A site built from loops poses an awkward chemical problem: its greasy side chains favor burial, while the backbone groups beside them need hydrogen-bond partners once water is displaced. Here the loops belonged to a blue (type 1) copper domain-containing protein from a Vulcanimicrobiota bacterium, and the binder was an 84-residue helical miniprotein. Every structure and binding effect described here was computed, and none was measured.

Target sequence: MRKYLGALALLLTACTAGGIPSSSGGGGGGVTINISLSQFGPHSTPYGQSGGFSPSVTTVSVGTQLHFTNIDNFCCHTATLIPNATSFPSGSPFTQKATQPSGSTLSGGFSSGALQPNASSQTITADQPGTYLYGCYFHYGAPMRAAIVVQ

Starting binder: MSDLKDYFNQMYSEMQEAADYFLKKGDLEKLMKLLQAKHNAFSQYILKKIENGDESSEDITKYQEKFNKKYFSLYEIVEERKKQ

Here is the predicted structure of the unmutated complex.
């Protein structure tokens, strides 16, 4: 199990202070993905139509710690892994179990559970390289789904 | 005391009535606030049903999909009207 130490992340933070794209979560060691059905409309990706998460495709290095935050003023959203997917399924792949927090890694499967307004998920670690499709149990077909690429 | 179907029907009707009223008046802000409040109430109700095991998972999924379809149809109407 290999984890990045903060020294390299600090250098990247300093180099990117002047123009970070949509996934900036502040100067810390983690990445926050914001969840909003009202703010993040449909967006084409290589995996199909994304929505509700910013960014639509989040690219991170192995070892990155992720958090999901519901920034809508209403209940509720989840960020829940779509297992073994290479593109977004046409119908919801989720069950009610998605409403309960589970898991701590992308490759092991996870759900944030139902996030109330302004609530953040547990830490989810980008533990292995790969593409991880995920979405919201409540609003999958809106569309409310996105991708994380770990490299 | 309403079951999941009765609660869904109540929320559906209230959203449609609000849309009929506020779209005609052009009050998109009030309509969106009401739609979001109904969405919040329905989602909290669903969470309670899941936690208590009061309804079948099939019924919960069915009415959740029906609610989402109605909510987003009205949401899209509001977003289109904002662009006019």
């Amino acid at each position: 199990m290999r984890k990045y130490l903060g020294a390299l992340a600090l250098l990247l933070t300093a180099c990117t202070a002047g123009g970070i794209p949509s996934s900036s979560g502040g100067g810390g060691g983690g990445v926050t993905i914001n969840i909003s059905l009202s703010q993040f409309g449909p967006h084409s990706t290589p995996y199909g139509q994304s929505g509700g998460f910013s960014p639509s495709v989040t690219t991170v290095s192995v070892g990155t710690q992720l958090h999901f935050t519901n920034i809508d003023n209403f209940c509720c959203h989840t960020a829940t892994l779509i297992p073994n997917a290479t593109s977004f399924p046409s119908g919801s792949p989720f069950t009610q179990k998605a409403t309960q927090p589970s898991g701590s890694t992308l490759s092991g499967g996870f759900s944030s559970g139902a996030l109330q307004p302004n609530a953040s998920s547990q830490t989810i670690t980008a533990d292995q390289p790969g593409t991880y499709l995920y979405g919201c149990y409540f609003h999958y077909g809106a569309p409310m789904r996105a991708a994380i690429v770990v490299q | 005391m309403s079951d999941l179907k009765d609660y869904f029907n109540q929320m559906y009707s209230e959203m449609q009535e609000a849309a009929d009223y506020f779209l005609k008046k052009g009050d998109l802000e009030k309509l969106m606030k009401l739609l979001q409040a109904k969405h919040n109430a329905f989602s909290q109700y669903i969470l309670k049903k899941i936690e208590n095991g009061d309804e079948s998972s099939e019924d919960i999924t069915k009415y959740q999909e029906k609610f989402n379809k109605k909510y987003f149809s009205l949401y899209e109407i509001v977003e289109e009207r904002k662009k006019q």

The binder's second helix lay across the target's Phe74, Cys75 and Phe138, while its third reached Tyr137, His139 and Leu37. Each round applied mutations to the running best binder.

Round 1 tried Gln64Tyr, and the variant was dropped, predicted to bind worse. Gln64, on the third helix, had hydrogen-bonded to and rested against the target's Tyr137. The variant could not be placed reliably, perhaps because a rigid ring was too bulky there.

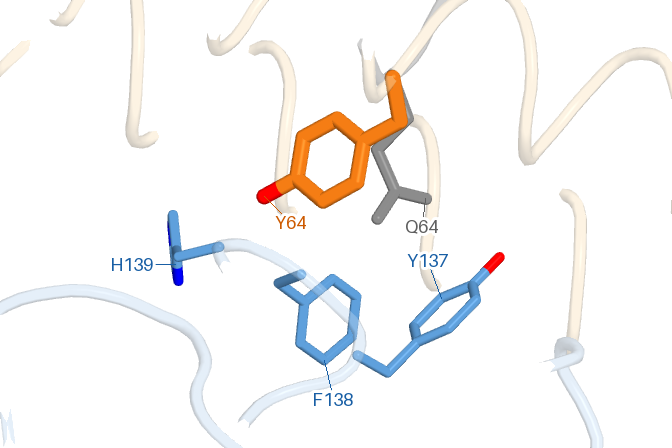
Gln64Tyr beside the target's Tyr137, Phe138 and His139, with the old side chain gray, the new one orange and target residues blue. In every panel, a dashed line is a polar contact in that particular model; the text goes by what most predictions agree on, which may be fewer bonds.

In round 2, Ile50His + Tyr71Ala seemed, by prediction, to bind less strongly than the running best. Ile50 had packed against the target's Gln96 and Tyr137, whereas Tyr71 only grazed its Phe74. No dependable binding mode emerged. A polar ring may have suited position 50 poorly, but neither mutation was tested alone.

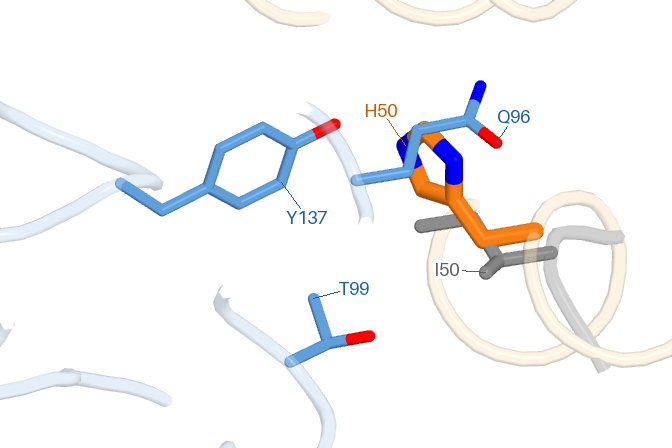
Ile50His, laid onto the earlier pose, near the target's Gln96, Thr99 and Tyr137.

With Ile46Glu + Ile60Val in round 3, the modelled bond with the target was weaker. Both isoleucines had made only glancing contact, Ile46 with the target's Phe138 and Ile60 with its Gln96 and Tyr137. The variant's placement was uncertain, though a charge beside a phenyl ring was a plausible cost.

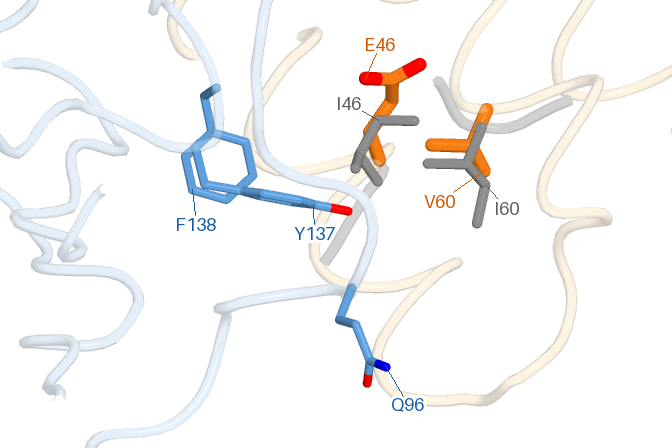
Ile60Val and Ile46Glu with the target's Gln96, Tyr137 and Phe138.

When round 4 introduced Ser43Thr + Glu65Asp, predicted affinity rose, and both were carried forward. Ser43, on the second helix, had hydrogen-bonded to the backbone of the target's Cys75. Thr43 lost that bond but packed against both Cys75 and Phe138, suggesting that its extra methyl group helped. Position 65 had no lasting contact in either form.

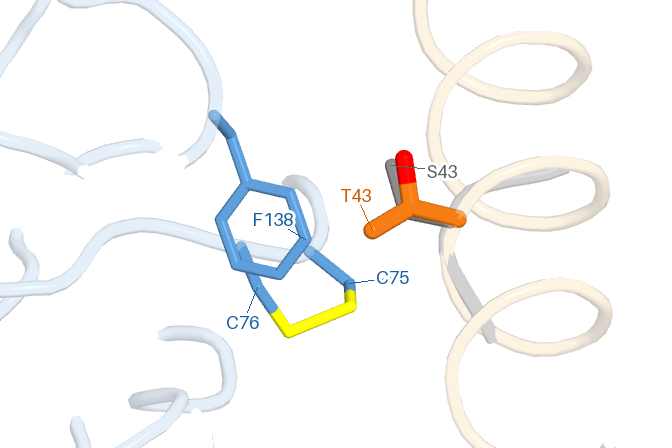
Ser43Thr among the target's Cys75, Cys76 and Phe138, with the old binder laid onto the new pose.

Round 5's Gln44Lys + Ser57Asn + Tyr71Asp variant was expected to gain affinity and became the running best. Lys44 stayed against the target's Cys75 but gave up a hydrogen bond to its Gln116. Asn57 settled on the target's Thr95, where serine had only brushed Gln96, and Asp71 made no stable contact. The binder also shifted, restoring Thr43's bond to the target backbone, so credit could not be assigned.

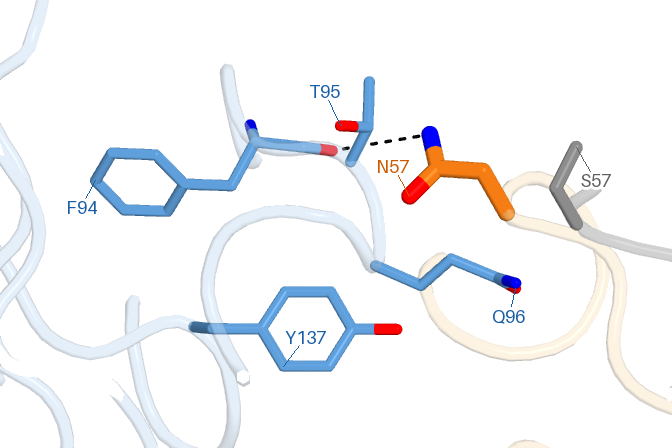
Ser57Asn beside the target's Phe94, Thr95, Gln96 and Tyr137.

Round 6 tried Phe42Met + Phe72Leu, a variant predicted to bind far worse and discarded. The binder's Phe42 had rested on the target's Phe138, and its Phe72 on Ala142. Neither replacement held a contact, and the binder moved. Broad, flat rings apparently supplied something that hydrophobicity alone did not.

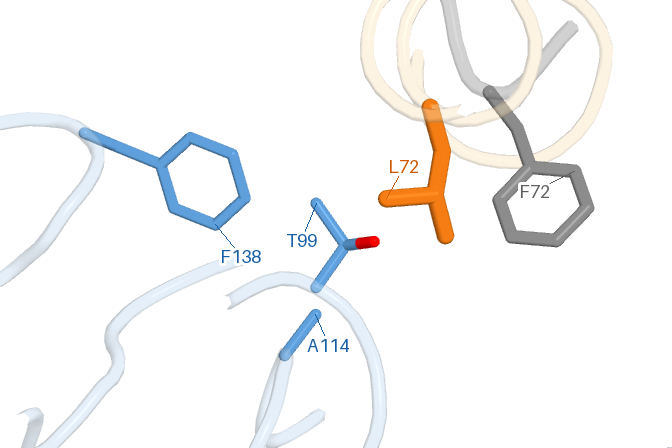
Phe72Leu, with the old binder laid onto the new pose and the target's Thr99, Ala114 and Phe138 drawn.

In round 7, Tyr12Ser + Thr61Gln appeared in the model to bind more strongly, and both were kept. Position 12, on the first helix, never engaged the target. Thr61 had not either, but the longer Gln61 hydrogen-bonded to the target's Ser92 and the backbone of its Tyr137. That reach was the likelier explanation, although the pose also changed.

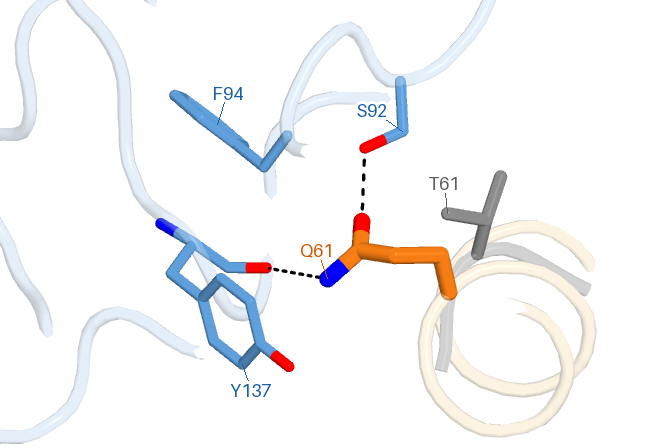
Thr61Gln with the target's Ser92, Phe94 and Tyr137.

For Asn40Tyr + Leu47Gln + Gln61Gly in round 8, the computed bond was far weaker, with no trustworthy pose. The mutations removed Asn40's hydrogen bond to the target's Cys75 backbone, Leu47's nonpolar fit against its Thr99, Ala114 and Phe138, and Gln61's hydrogen bonds. Any of these could have mattered.

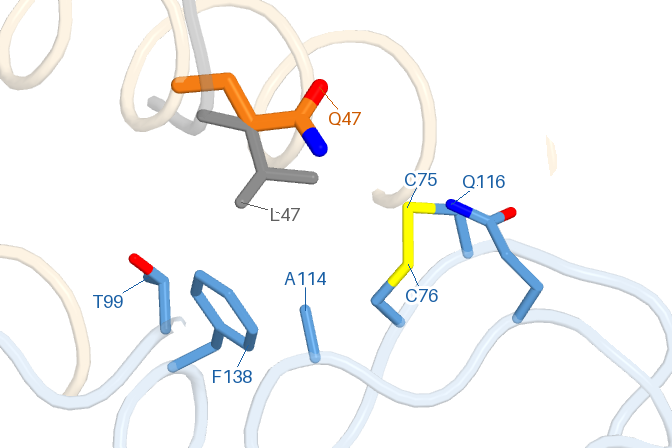
Leu47Gln, laid onto the earlier pose, amid the target's Cys75, Cys76, Thr99, Ala114, Gln116 and Phe138.

With Asn52Val + Asp65His + Tyr75Phe introduced in round 9, predicted affinity fell. The binder's Tyr75 had packed widely, including against the target's Pro42 and Pro143, and hydrogen-bonded to the backbone of its Gly52 and Pro143. Phe75, lacking the hydroxyl that presumably anchored the ring, kept only the target's Leu37. Positions 52 and 65 had little or no contact to lose.

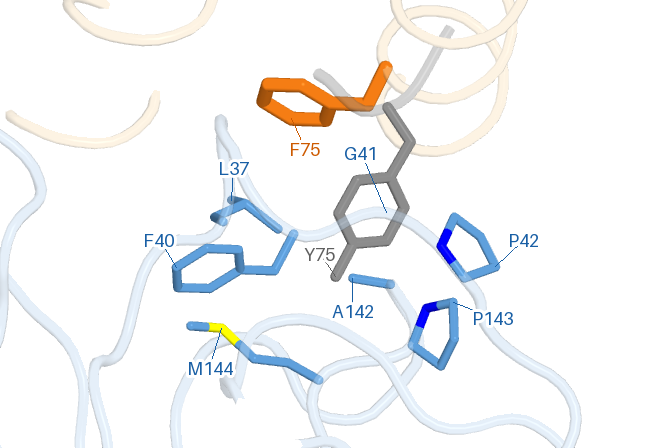
Tyr75Phe near the target's Leu37, Pro42, Ala142 and Pro143.

Round 10's Asn40Arg + Asn52Asp variant was expected to lose a great deal of affinity. Asn40 had packed on the target's Phe74 and bonded to its Cys75 backbone, whereas Arg40 scarcely reached Cys75, and the binder shifted. Position 52 stayed out of contact. Together with round 8, this suggested that position 40 suited a short amide.

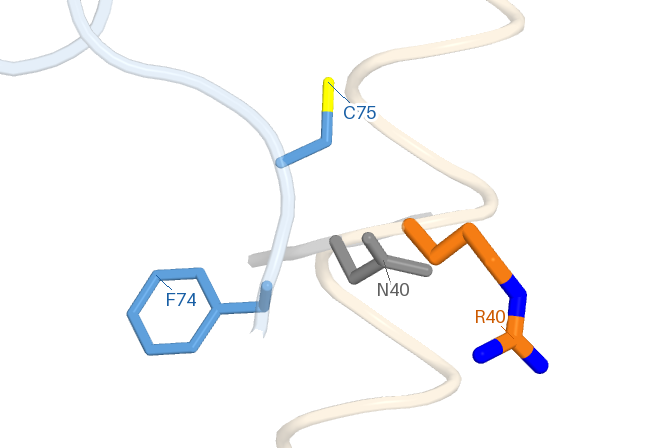
Asn40Arg beside the target's Phe74 and Cys75.

Round 11 tried Gln36Tyr + Ile46Met + Asn68Tyr, which was set aside as a far worse predicted binder. Tyr36 kept the target's Phe74 and added Ser38, but Met46 lost isoleucine's contact with Phe138. Tyr68 only skimmed the surface where Asn68 had bonded to the target's Phe138 backbone and packed on His139 and Ala142. Those losses seemed the likelier causes.

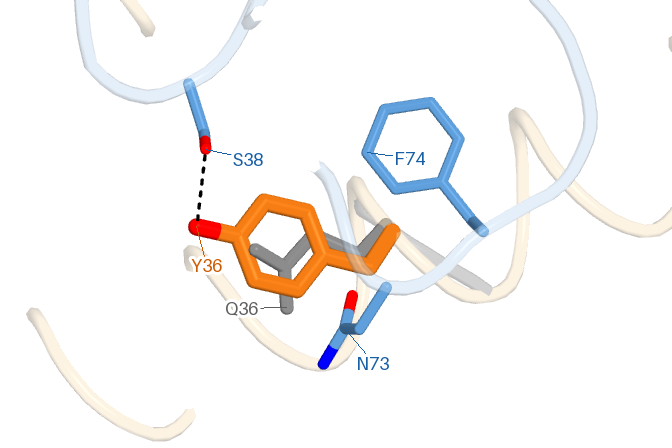
Gln36Tyr with the target's Ser38, Asn73 and Phe74.

In round 12, Gln64Leu seemed to bind more strongly in the prediction and was carried forward. Gln64 had by then been bonding to the backbone of the target's Tyr137 and touching Phe138. Leu64 packed against both residues, and the binder's Thr43 gained bonds to the target's Cys75 and Cys76 backbone. A moderate aliphatic group evidently suited this aromatic patch, where the larger tyrosine had fared poorly in the starting binder.

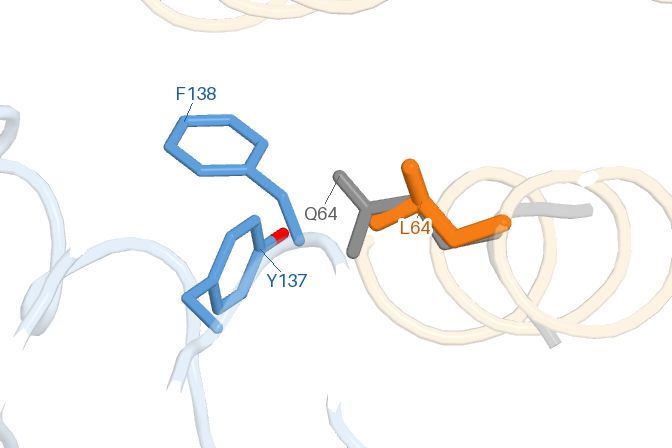
Gln64Leu against the target's Tyr137 and Phe138.

In round 13's Gln36Tyr + His39Met + Asp54Glu variant, the modelled bond was far weaker. Tyr36 traded the target's Phe74 for Leu37 and Ser38. His39 had packed on the target's Phe74 and hydrogen-bonded to its His139, but Met39 merely brushed Leu37. Loop position 54 made no contact. The binder shifted and lost Thr43's backbone bonds, possibly because both neighboring residues had left Phe74.

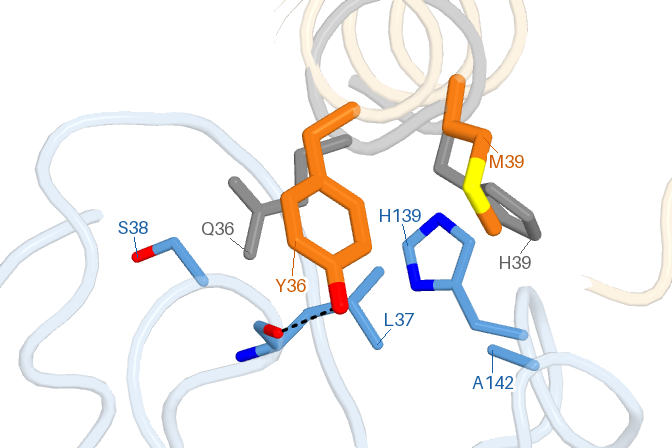
Gln36Tyr and His39Met near the target's Leu37, Ser38, His139 and Ala142.

With Gln36Tyr + Asp54Glu + Asp71Trp introduced in round 14, predicted affinity rose, giving a new running best. Tyr36 again met the target's Leu37 and Ser38, and Glu54 grazed its Lys97. Trp71 packed on Leu37 where aspartate had held no contact, and the retained His39 joined it, plausibly forming a cluster around that leucine. Tyr36 and Glu54 were thus acceptable in different company.

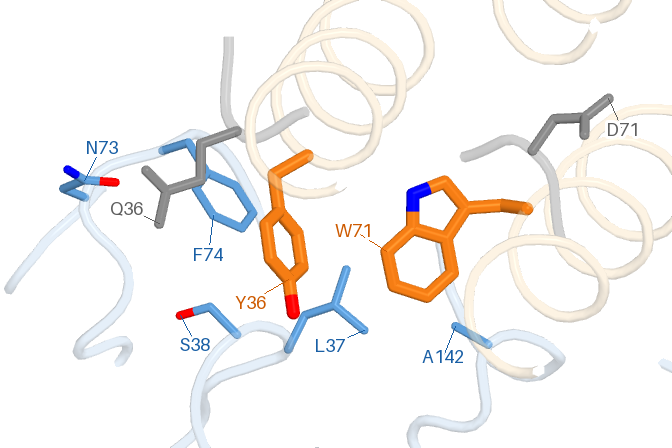
Gln36Tyr and Asp71Trp around the target's Leu37, Ser38 and Phe74.

Round 15's His39Met + Glu55Gly variant was expected to roughly keep the affinity of the running best, and was not adopted. Met39 preserved the packing on the target's Leu37 and His139 without the hydrogen bond, while Gly55 lost a backbone bond to its Lys97. Unlike in round 13, methionine was tolerated, perhaps because Trp71 now supported this patch.

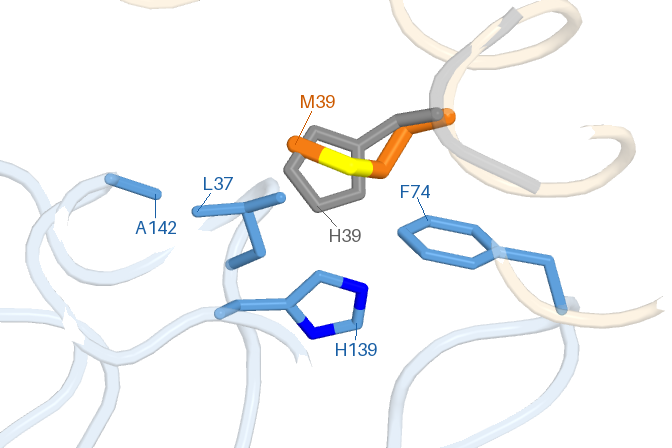
His39Met with the target's Leu37, Phe74, His139 and Ala142.

Round 16 tried Leu34Glu + His39Met + Glu55Gly, with no real predicted gain or loss, so the running best stood. Met39 and Gly55 behaved as before. Position 34 made no lasting target contact as either residue, which probably explained why a charge was tolerated there.

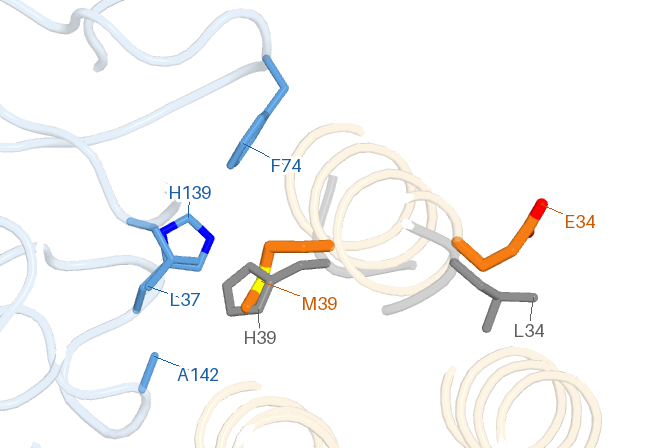
His39Met and Leu34Glu, shown with the target's Leu37, Phe74, His139 and Ala142.

In round 17, Asn57Gln + Ile60Ala + Phe72His appeared, by computation, to bind less strongly. Asn57 had hydrogen-bonded to the target's Tyr137 and the backbone of Phe94, Thr95 and Lys97, while the longer Gln57 bonded only to the Phe94 and Gln96 backbone. Ala60 largely withdrew from the target's Tyr137. His72 gained a bond to its Ala142 backbone but lost the packing on Pro42 and Pro143. Each mutation may have contributed.

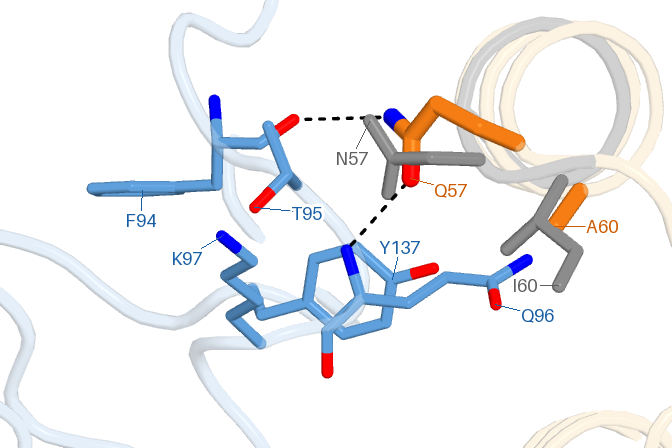
Asn57Gln and Ile60Ala beside the target's Phe94 to Lys97 loop and Tyr137.

For His39Tyr + Asn57Val + Asp65Asn in round 18, the predicted bond was far weaker. Tyr39 kept its packing but lost the hydrogen bond to the target's His139, and Asn65 lost aspartate's bond to the target's Ser92 backbone. Val57, with no polar side-chain group, only grazed the target's Gln96. Losing Asn57's network was probably the largest cost, though it was not isolated.

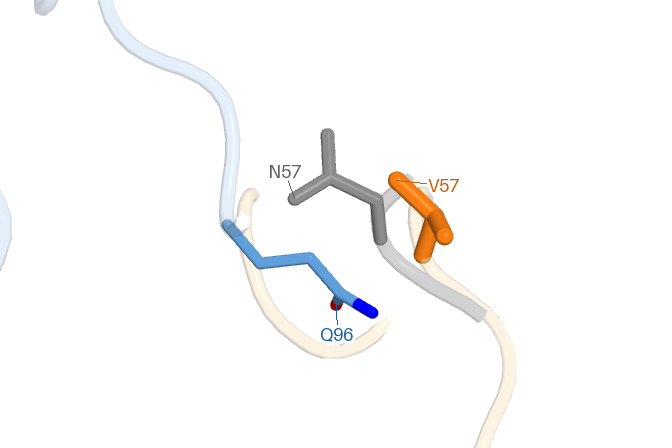
Asn57Val near the target's Gln96.

The best design overall came from round 14 and was predicted to bind far better than the start, with a confidently modelled interface. It carried Tyr12Ser + Gln36Tyr + Ser43Thr + Gln44Lys + Asp54Glu + Ser57Asn + Thr61Gln + Gln64Leu + Glu65Asp + Tyr71Trp.

Final binder: MSDLKDYFNQMSSEMQEAADYFLKKGDLEKLMKLLYAKHNAFTKYILKKIENGEESNEDIQKYLDKFNKKWFSLYEIVEERKKQ

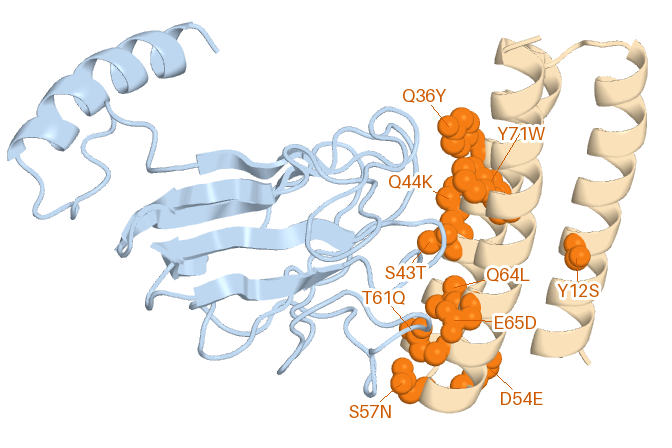
The final complex, with the target pale blue, the binder pale orange and side chains that differ from the start as orange spheres.

For this target, the predictions favored nonpolar cover over its Tyr137 and Phe138, supplied by the binder's Thr43, Ile46, Leu47, Ile50, Ile60 and Leu64. Only Leu64's benefit was shown in isolation. They favored binder rings at 36, 39 and 71 around the target's Leu37, with methionine tolerated at 39 when Trp71 was present, and the binder's Phe72 and Tyr75 against the target's prolines. The loop backbone was best met by polar groups of matching reach: Asn40 for the target's Cys75, Asn57 for its Phe94 to Lys97 stretch, Gln61 and Asp65 for its Ser92 and Tyr137 region, and Asn68 for its Phe138.

The predictions argued against bulky replacements at binder positions 40 and 68, tyrosine at 64, lengthening or removing the amide at 57, polar groups at 46, 47 and 50, and giving up Phe72's ring or Tyr75's hydroxyl. Most of these cautions came from combined mutations, so they remain inferences about individual positions.